# Nanobody edits against a Reichenbachiella tetratricopeptide repeat protein

The target was a tetratricopeptide repeat protein from Reichenbachiella sp., possibly a single domain of it. The site lay mostly on helices and mixed leucines and a tyrosine with polar and charged residues.

Target sequence: KGEYLQAIETFKSGPQSEMTPVYQAMCYLKTDQVNKAIEHLNEALGSSHLIVNQTAEWYLALAYLKENKVNKAQGLLKKITTEKQLYYKQALEILNKIS

Starting nanobody: QVQLQESGGGLVMTGGSLRLSCAVSGRTSSLEAMAWFRQAPGKEREFVSGMDLKSGSTYSADSVKDRFTISRDKTKNTVYLQMNSLKPEDTAVYYCAAAHTFFADDISDLDDWYYWGQGTQVTVSS

Predicted structure:
């Protein structure tokens, strides 16, 4: 809840229509519809806007954790951390907890 | 947003060669991986060869790695599969696949490949 309000405030210059699949995925994650969330996150990953792309990649990692696909989540979290993406601090915290 | 179209399939004699092409269009700049998969009659779709688009590293299934080569023409947004020394067991529908994420340790997991072409038939006769 506060996380995606913060994303909007921090990078509001990104087009709102390109963020729509990310918002849909957040809702699907909250209602335990992880496969639908992943579908929308893949749509968002096609965006040329860096904010949309990096936000989608972060939530994709969380979706994999929710499905207990730890190896794939670790791969994404390591990439997010190594590239110093938008959510790199949060990714590092999770990596420390699951490694 | 990403469309894949395979071409180049057909009938070929054992020992022959074919080159498959996969034309990639749409929002391609965010793609991180492309691969070829195949599905023989009555079998599951299996990984053939793949490429990490960022590093250029290639990967191939053991059964084809000495005979098949994946390559890319960045200027045409096209990925190729060069298939040499073809055998009857290579007969299958060949599919091009693409993804925004690349998991080298799980490259054969079909769920990681979000975009697929319609496939092209390769038939190897004796």
């Amino acid at each position: 809840k506060g996380e995606y309000l913060q994303a909007i405030e921090t990078f509001k210059s990104g087009p709102q229509s390109e963020m729509t699949p990310v918002y849909q995925a957040m809702c699907y994650l909250k209602t335990d519809q992880v496969n639908k969330a992943i579908e929308h996150l893949n749509e968002a990953l096609g965006s040329s806007h860096l904010i949309v792309n990096q936000t989608a990649e972060w939530y994709l990692a969380l979706a994999y954790l929710k499905e207990n696909k730890v190896n794939k989540a670790q791969g994404l979290l390591k990439k997010i951390t190594t590239e110093k993406q938008l959510y790199y601090k949060q990714a590092l915290e999770i990596l420390n907890k699951i490694s | 947003q990403v469309q894949l179209q395979e071409s180049g399939g057909g009938l070929v004699m054992t020992g022959g060669s074919l080159r498959l092409s996969c034309a990639v269009s749409g929002r391609t700049s965010s793609l991180e991986a492309m691969a070829w998969f195949r599905q023989a009659p009555g079998k599951e779709r299996e990984f053939v060869s793949g490429m990490d688009l960022k590093s250029g590293s290639t990967y191939s299934a053991d059964s084809v790695k000495d005979r098949f080569t994946i390559s890319r023409d960045k200027t045409k947004n096209t990925v190729y599969l060069q298939m040499n020394s073809l055998k009857p067991e290579d007969t299958a529908v060949y599919y091009c696949a693409a993804a925004h994420t690349f998991f080298a340790d799980d490259i054969s997991d079909l769920d990681d490949w979000y975009y697929w072409g319609q496939g092209t038939q390769v038939t190897v006769s004796s």

Numbering is sequential along each chain, without an antibody numbering scheme. The nanobody made most of its contacts through its CDR1 and CDR3 loops. Each candidate was made from, and compared with, the best design so far, called the reference. All structures and binding effects here are computed estimates that await experimental testing.

## F103D

In CDR3, the binder's F103 packed against target Y64, K72 and L76. With aspartate there, the candidate was far inferior by the score. No reliable pose emerged, probably because a short, charged side chain could not cover this largely nonpolar patch.

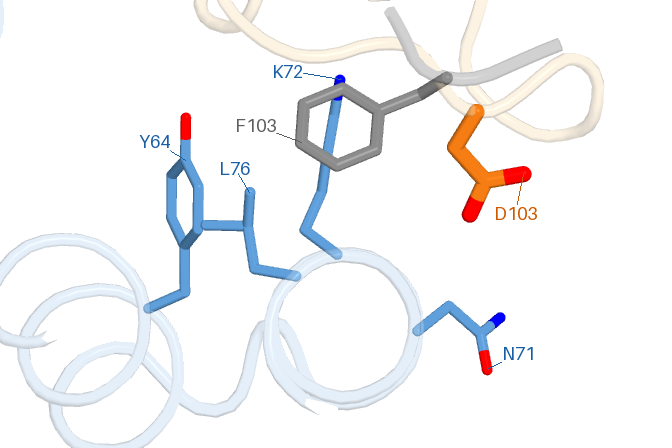
F103D beside target Y64, K72 and L76, with the old side chain gray, the new one orange and target residues blue. In every panel, a dashed line is a polar contact in that particular model; only those that persist from model to model count as bonds in the text.

## F103Q

Neutral glutamine replaced the same ring over target Y64, K72 and L76. This too scored far below the reference. The binding mode was again uncertain, suggesting that losing the ring mattered even without added charge.

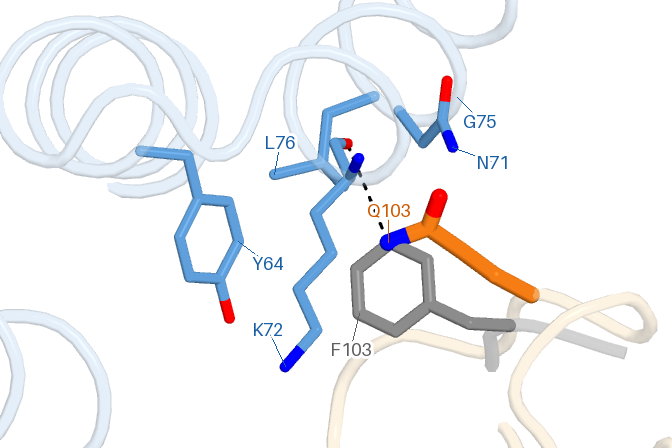
F103Q near target Y64, K72 and L76.

## H100Y

H100, also in CDR3, rested on target L45. The tyrosine candidate was superior by the score and became the reference. Y100 kept L45 and reached G46, whose lack of a side chain may leave room for a larger ring to lie against the helix.

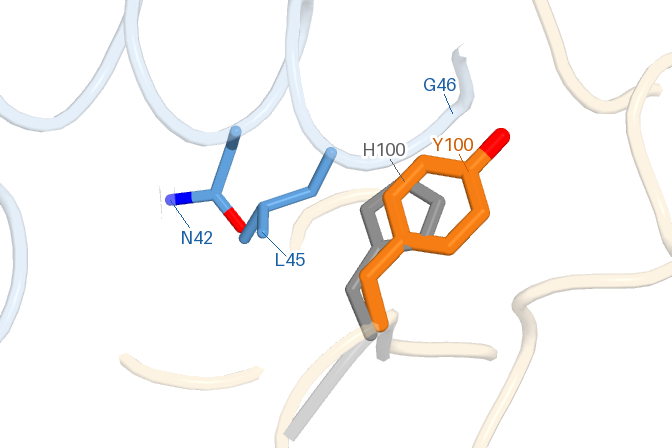
H100Y near target N42, L45 and G46.

## Y100L

Leucine took the place of the tyrosine lying on target L45 and G46. By the score, the result was greatly inferior. It could not be placed with confidence, so hydrophobicity alone seemed insufficient here.

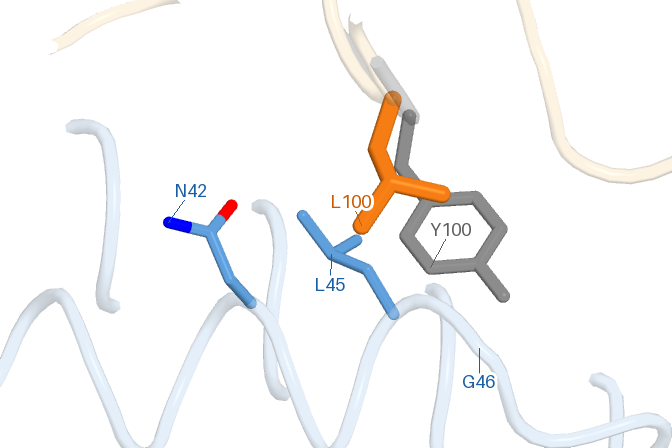
Y100L with target N42, L45 and G46.

## Y100D

The ring covering target L45 and G46 was exchanged for aspartate. The score put this candidate far behind. Its pose was unresolved; a small carboxylate probably offered too little surface and was costly to bury against leucine.

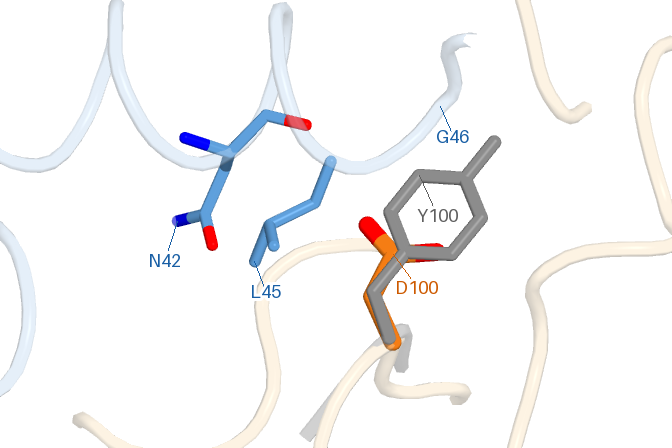
Y100D beside target N42, L45 and G46.

## Y100H/Y114M

This candidate restored histidine where Y100 touched target L45 and G46, and put methionine at CDR3's Y114, which packed on target N42. It was inferior by the score. H100 contacted L45 and N42, hydrogen bonding to the latter's backbone, while M114 stayed on N42. Reversing the earlier gain could explain the decline, leaving methionine's effect unclear.

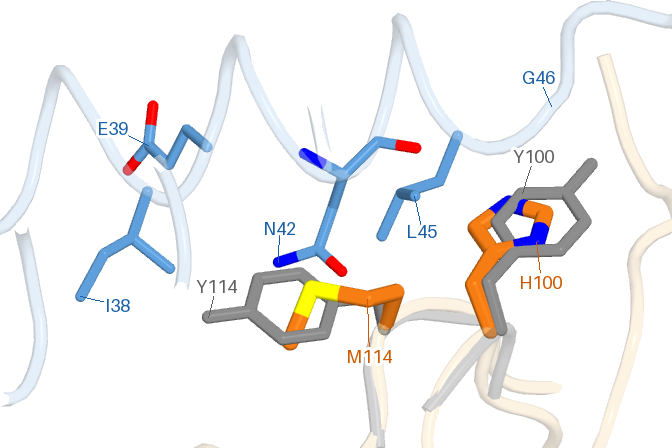
Y100H/Y114M around target I38, N42, L45 and G46.

## F103Y

A hydroxyl was added to the ring that sat on target Y64, K72 and L76. The candidate proved inferior to the reference. Y103 lay on target G75 instead, and binder D106 lost contact with K72. The original patch may not accommodate a polar tip.

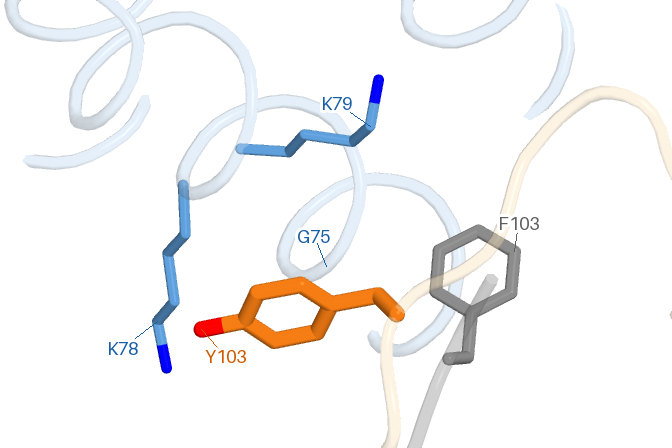
F103Y near target G75, K78 and K79, with the old binder laid onto the new pose.

## F103Y/D112V

Tyrosine again replaced F103 over target Y64, K72 and L76, while valine replaced D112, a CDR3 residue salt-bridged to K72. The pair scored as inferior. Y103 moved to target G75 and K78, V112 only grazed K72, and binder D106 left it. Binder T101 gained a hydrogen bond to target E57 and binder D111 met K72, apparently without offsetting the displaced ring and lost bridge.

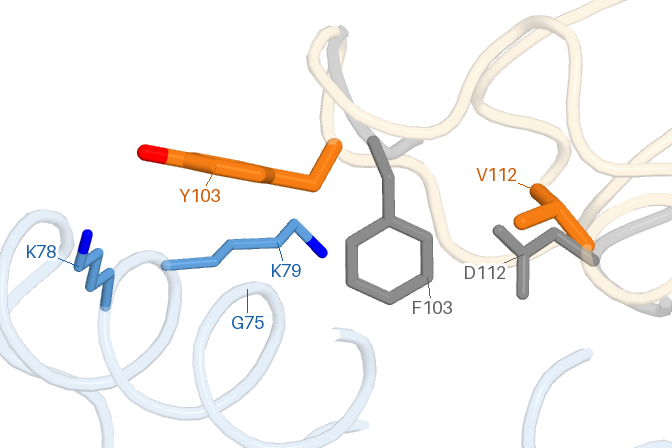
F103Y/D112V near target G75, K78 and K79, with the old binder overlaid on the new pose.

## F103E/Y115F

Glutamate replaced F103 on the target's Y64, K72 and L76 patch, and phenylalanine replaced CDR3's Y115, which brushed target N42 and E43. The outcome was far inferior by the score. No dependable pose was found, echoing the other polar, ringless residues at 103, although the edits were not separated.

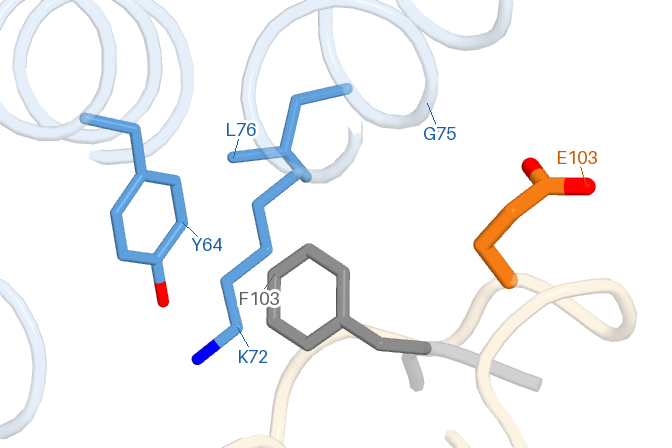
F103E beside target Y64, K72 and L76.

## E32N/T101Q

E32 in CDR1 formed a salt bridge with target K79 but lay near the like-charged E57; T101 in CDR3 lightly touched target L45, E57, L60 and L76. Changing them to asparagine and glutamine gave a much inferior score. The pose was uncertain, and either the lost bridge or a longer polar side chain among leucines could have been responsible.

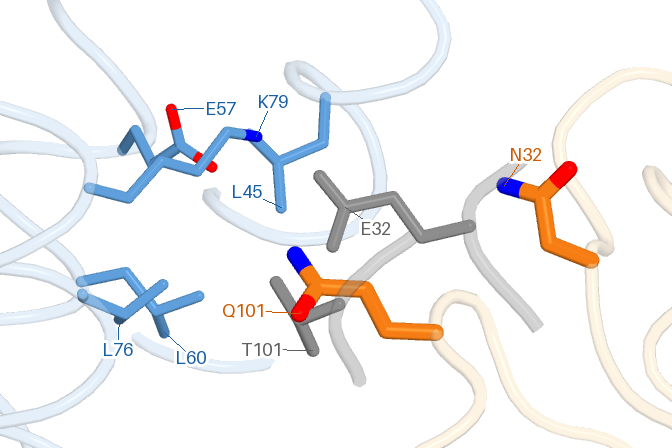
E32N/T101Q among target L45, E57, L60, L76 and K79.

## F103E/D112G

Glutamate at 103, in place of the ring on target Y64, K72 and L76, was combined with glycine at 112, in place of the aspartate paired with K72. This candidate fell far short of the reference. It had no trustworthy pose, plausibly because nonpolar packing and a charge pair were removed together.

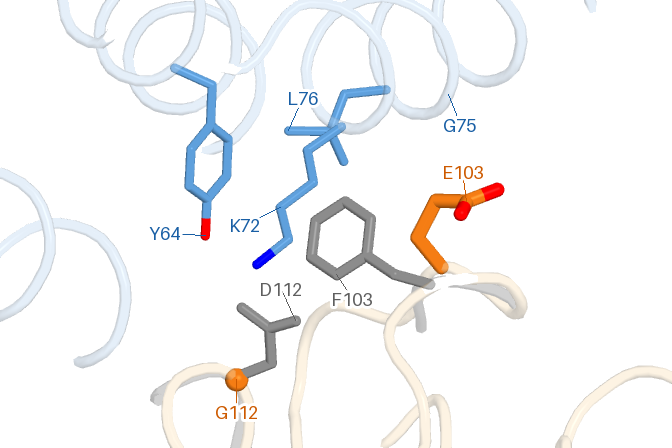
F103E/D112G near target Y64, K72 and L76, with the variant laid onto the earlier design's pose.

## Y100F

This edit removed only the hydroxyl from the ring on target L45 and G46. The score was inferior, though less so than with leucine or aspartate. The pose was uncertain. Since histidine and tyrosine both gave defined contacts, a ring with a polar group may suit this position, although no hydrogen bond was identified for Y100.

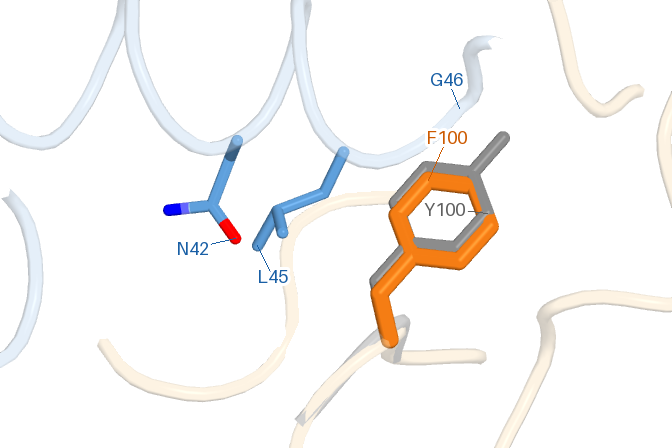
Y100F near target N42, L45 and G46.

## S30K/T101I

S30 in CDR1 skimmed target L45, G46, S47 and N53, and T101 made only slight contact with target L45, E57, L60 and L76. With lysine and isoleucine, respectively, the candidate was superior by the score and was carried forward. K30 packed on N53 and I101 on L45, E57 and L76, while binder D106 lost K72. Larger side chains probably filled loose spaces, but neither edit could be credited alone.

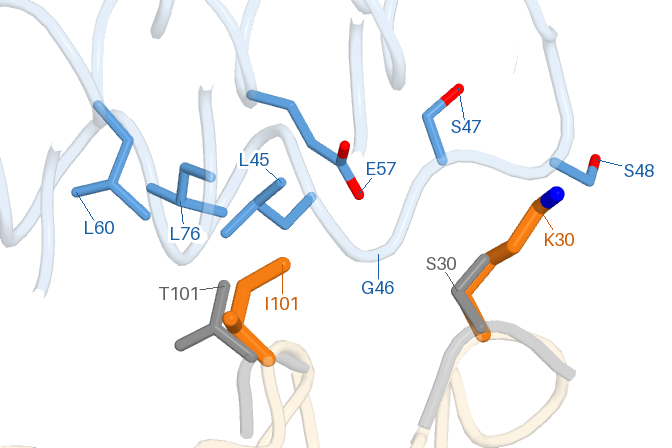
S30K/T101I around target L45, G46, S47, E57 and L76.

## Y114K

The binder's Y114 now lay against target I38 and N42. Lysine there earned a superior score, making this the reference. K114 retained only N42, binder Y115 gained a hydrogen bond to N42, and framework residue Q1 lost its packing on target E43. A flexible side chain may have let Y115 settle, but the contacts did not clearly explain the gain.

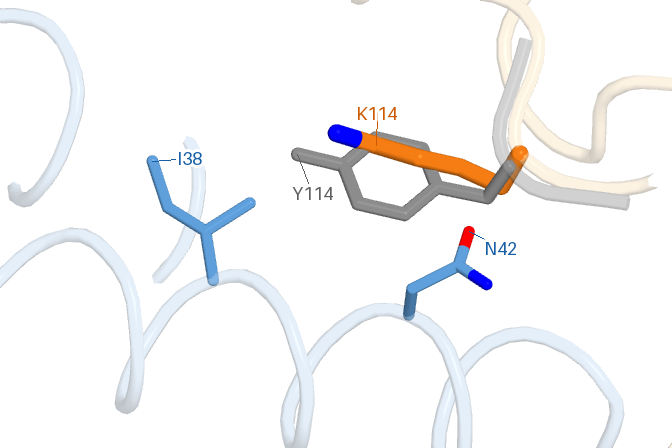
Y114K beside target I38 and N42.

## D109G

D109 in CDR3 formed a salt bridge with target K72. Glycine in its place was inferior by the score. G109 made no persistent target contact, suggesting that this bridge contributed even with D112 available to the same lysine.

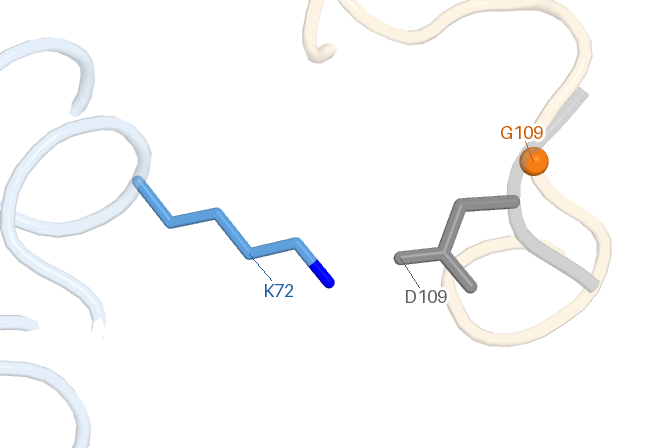
D109G near target K72.

## D112Y

Tyrosine replaced D112, the other aspartate paired with target K72. The score marked this candidate as far inferior. Y112 found no stable contact, binder D109 lost its bridge to K72, and binder K30 left target G46. Although binder D106 paired with K72 instead, the bulky, uncharged ring probably disturbed the loop's arrangement around that lysine.

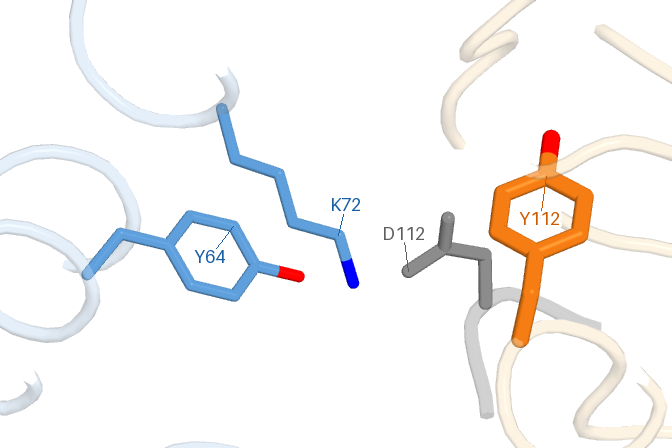
D112Y with target Y64 and K72.

## I101V

I101, packed against target L45, E57 and L76, was shortened to valine. The two designs were about equivalent by the score, and isoleucine was retained. V101 kept both leucines but lost E57, while binder Q1 regained target E43 and binder D106 bridged to K72. Contact with the leucines appeared to be what mattered.

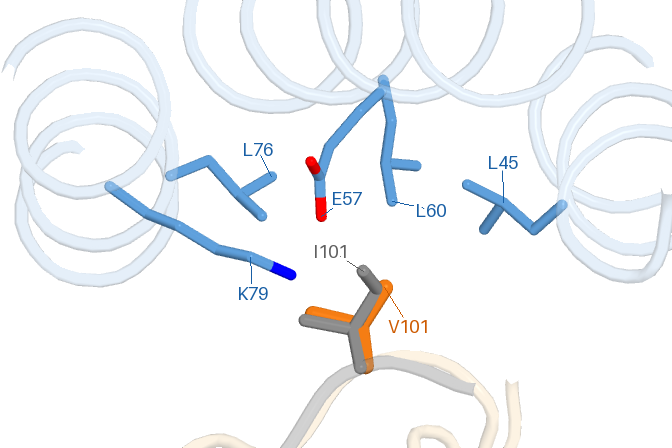
I101V among target L45, E57, L60 and L76.

## Final design and target preferences

The best design carried S30K/H100Y/T101I/Y114K. It was far superior to the start by the score, and its interface was predicted with confidence.

Final nanobody: QVQLQESGGGLVMTGGSLRLSCAVSGRTSKLEAMAWFRQAPGKEREFVSGMDLKSGSTYSADSVKDRFTISRDKTKNTVYLQMNSLKPEDTAVYYCAAAYIFFADDISDLDDWKYWGQGTQVTVSS

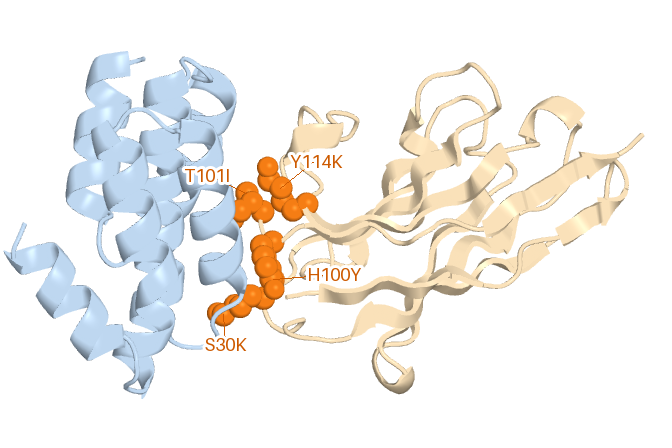
The final complex, with the target pale blue, the binder pale orange and side chains that differ from the start as orange spheres.

The predictions favored an interface carried by CDR3: phenylalanine at 103 against target Y64, K72 and L76, tyrosine at 100 over target L45 and G46, and a branched hydrophobic residue, isoleucine or valine, at 101 between target L45 and L76. They also favored aspartates at both 109 and 112 to pair with target K72.

Around this core, lysine was preferred to tyrosine at 114, beside the hydrogen bond from binder Y115 to target N42. In CDR1, K30 lay on target G46 and N53, while R27 and E32 formed salt bridges with target E18 and K79, respectively; none of these was tested alone. The predictions argued against polar side chains at 103, even tyrosine, against leucine, aspartate or phenylalanine at 100, and against removing either of the aspartates at 109 and 112.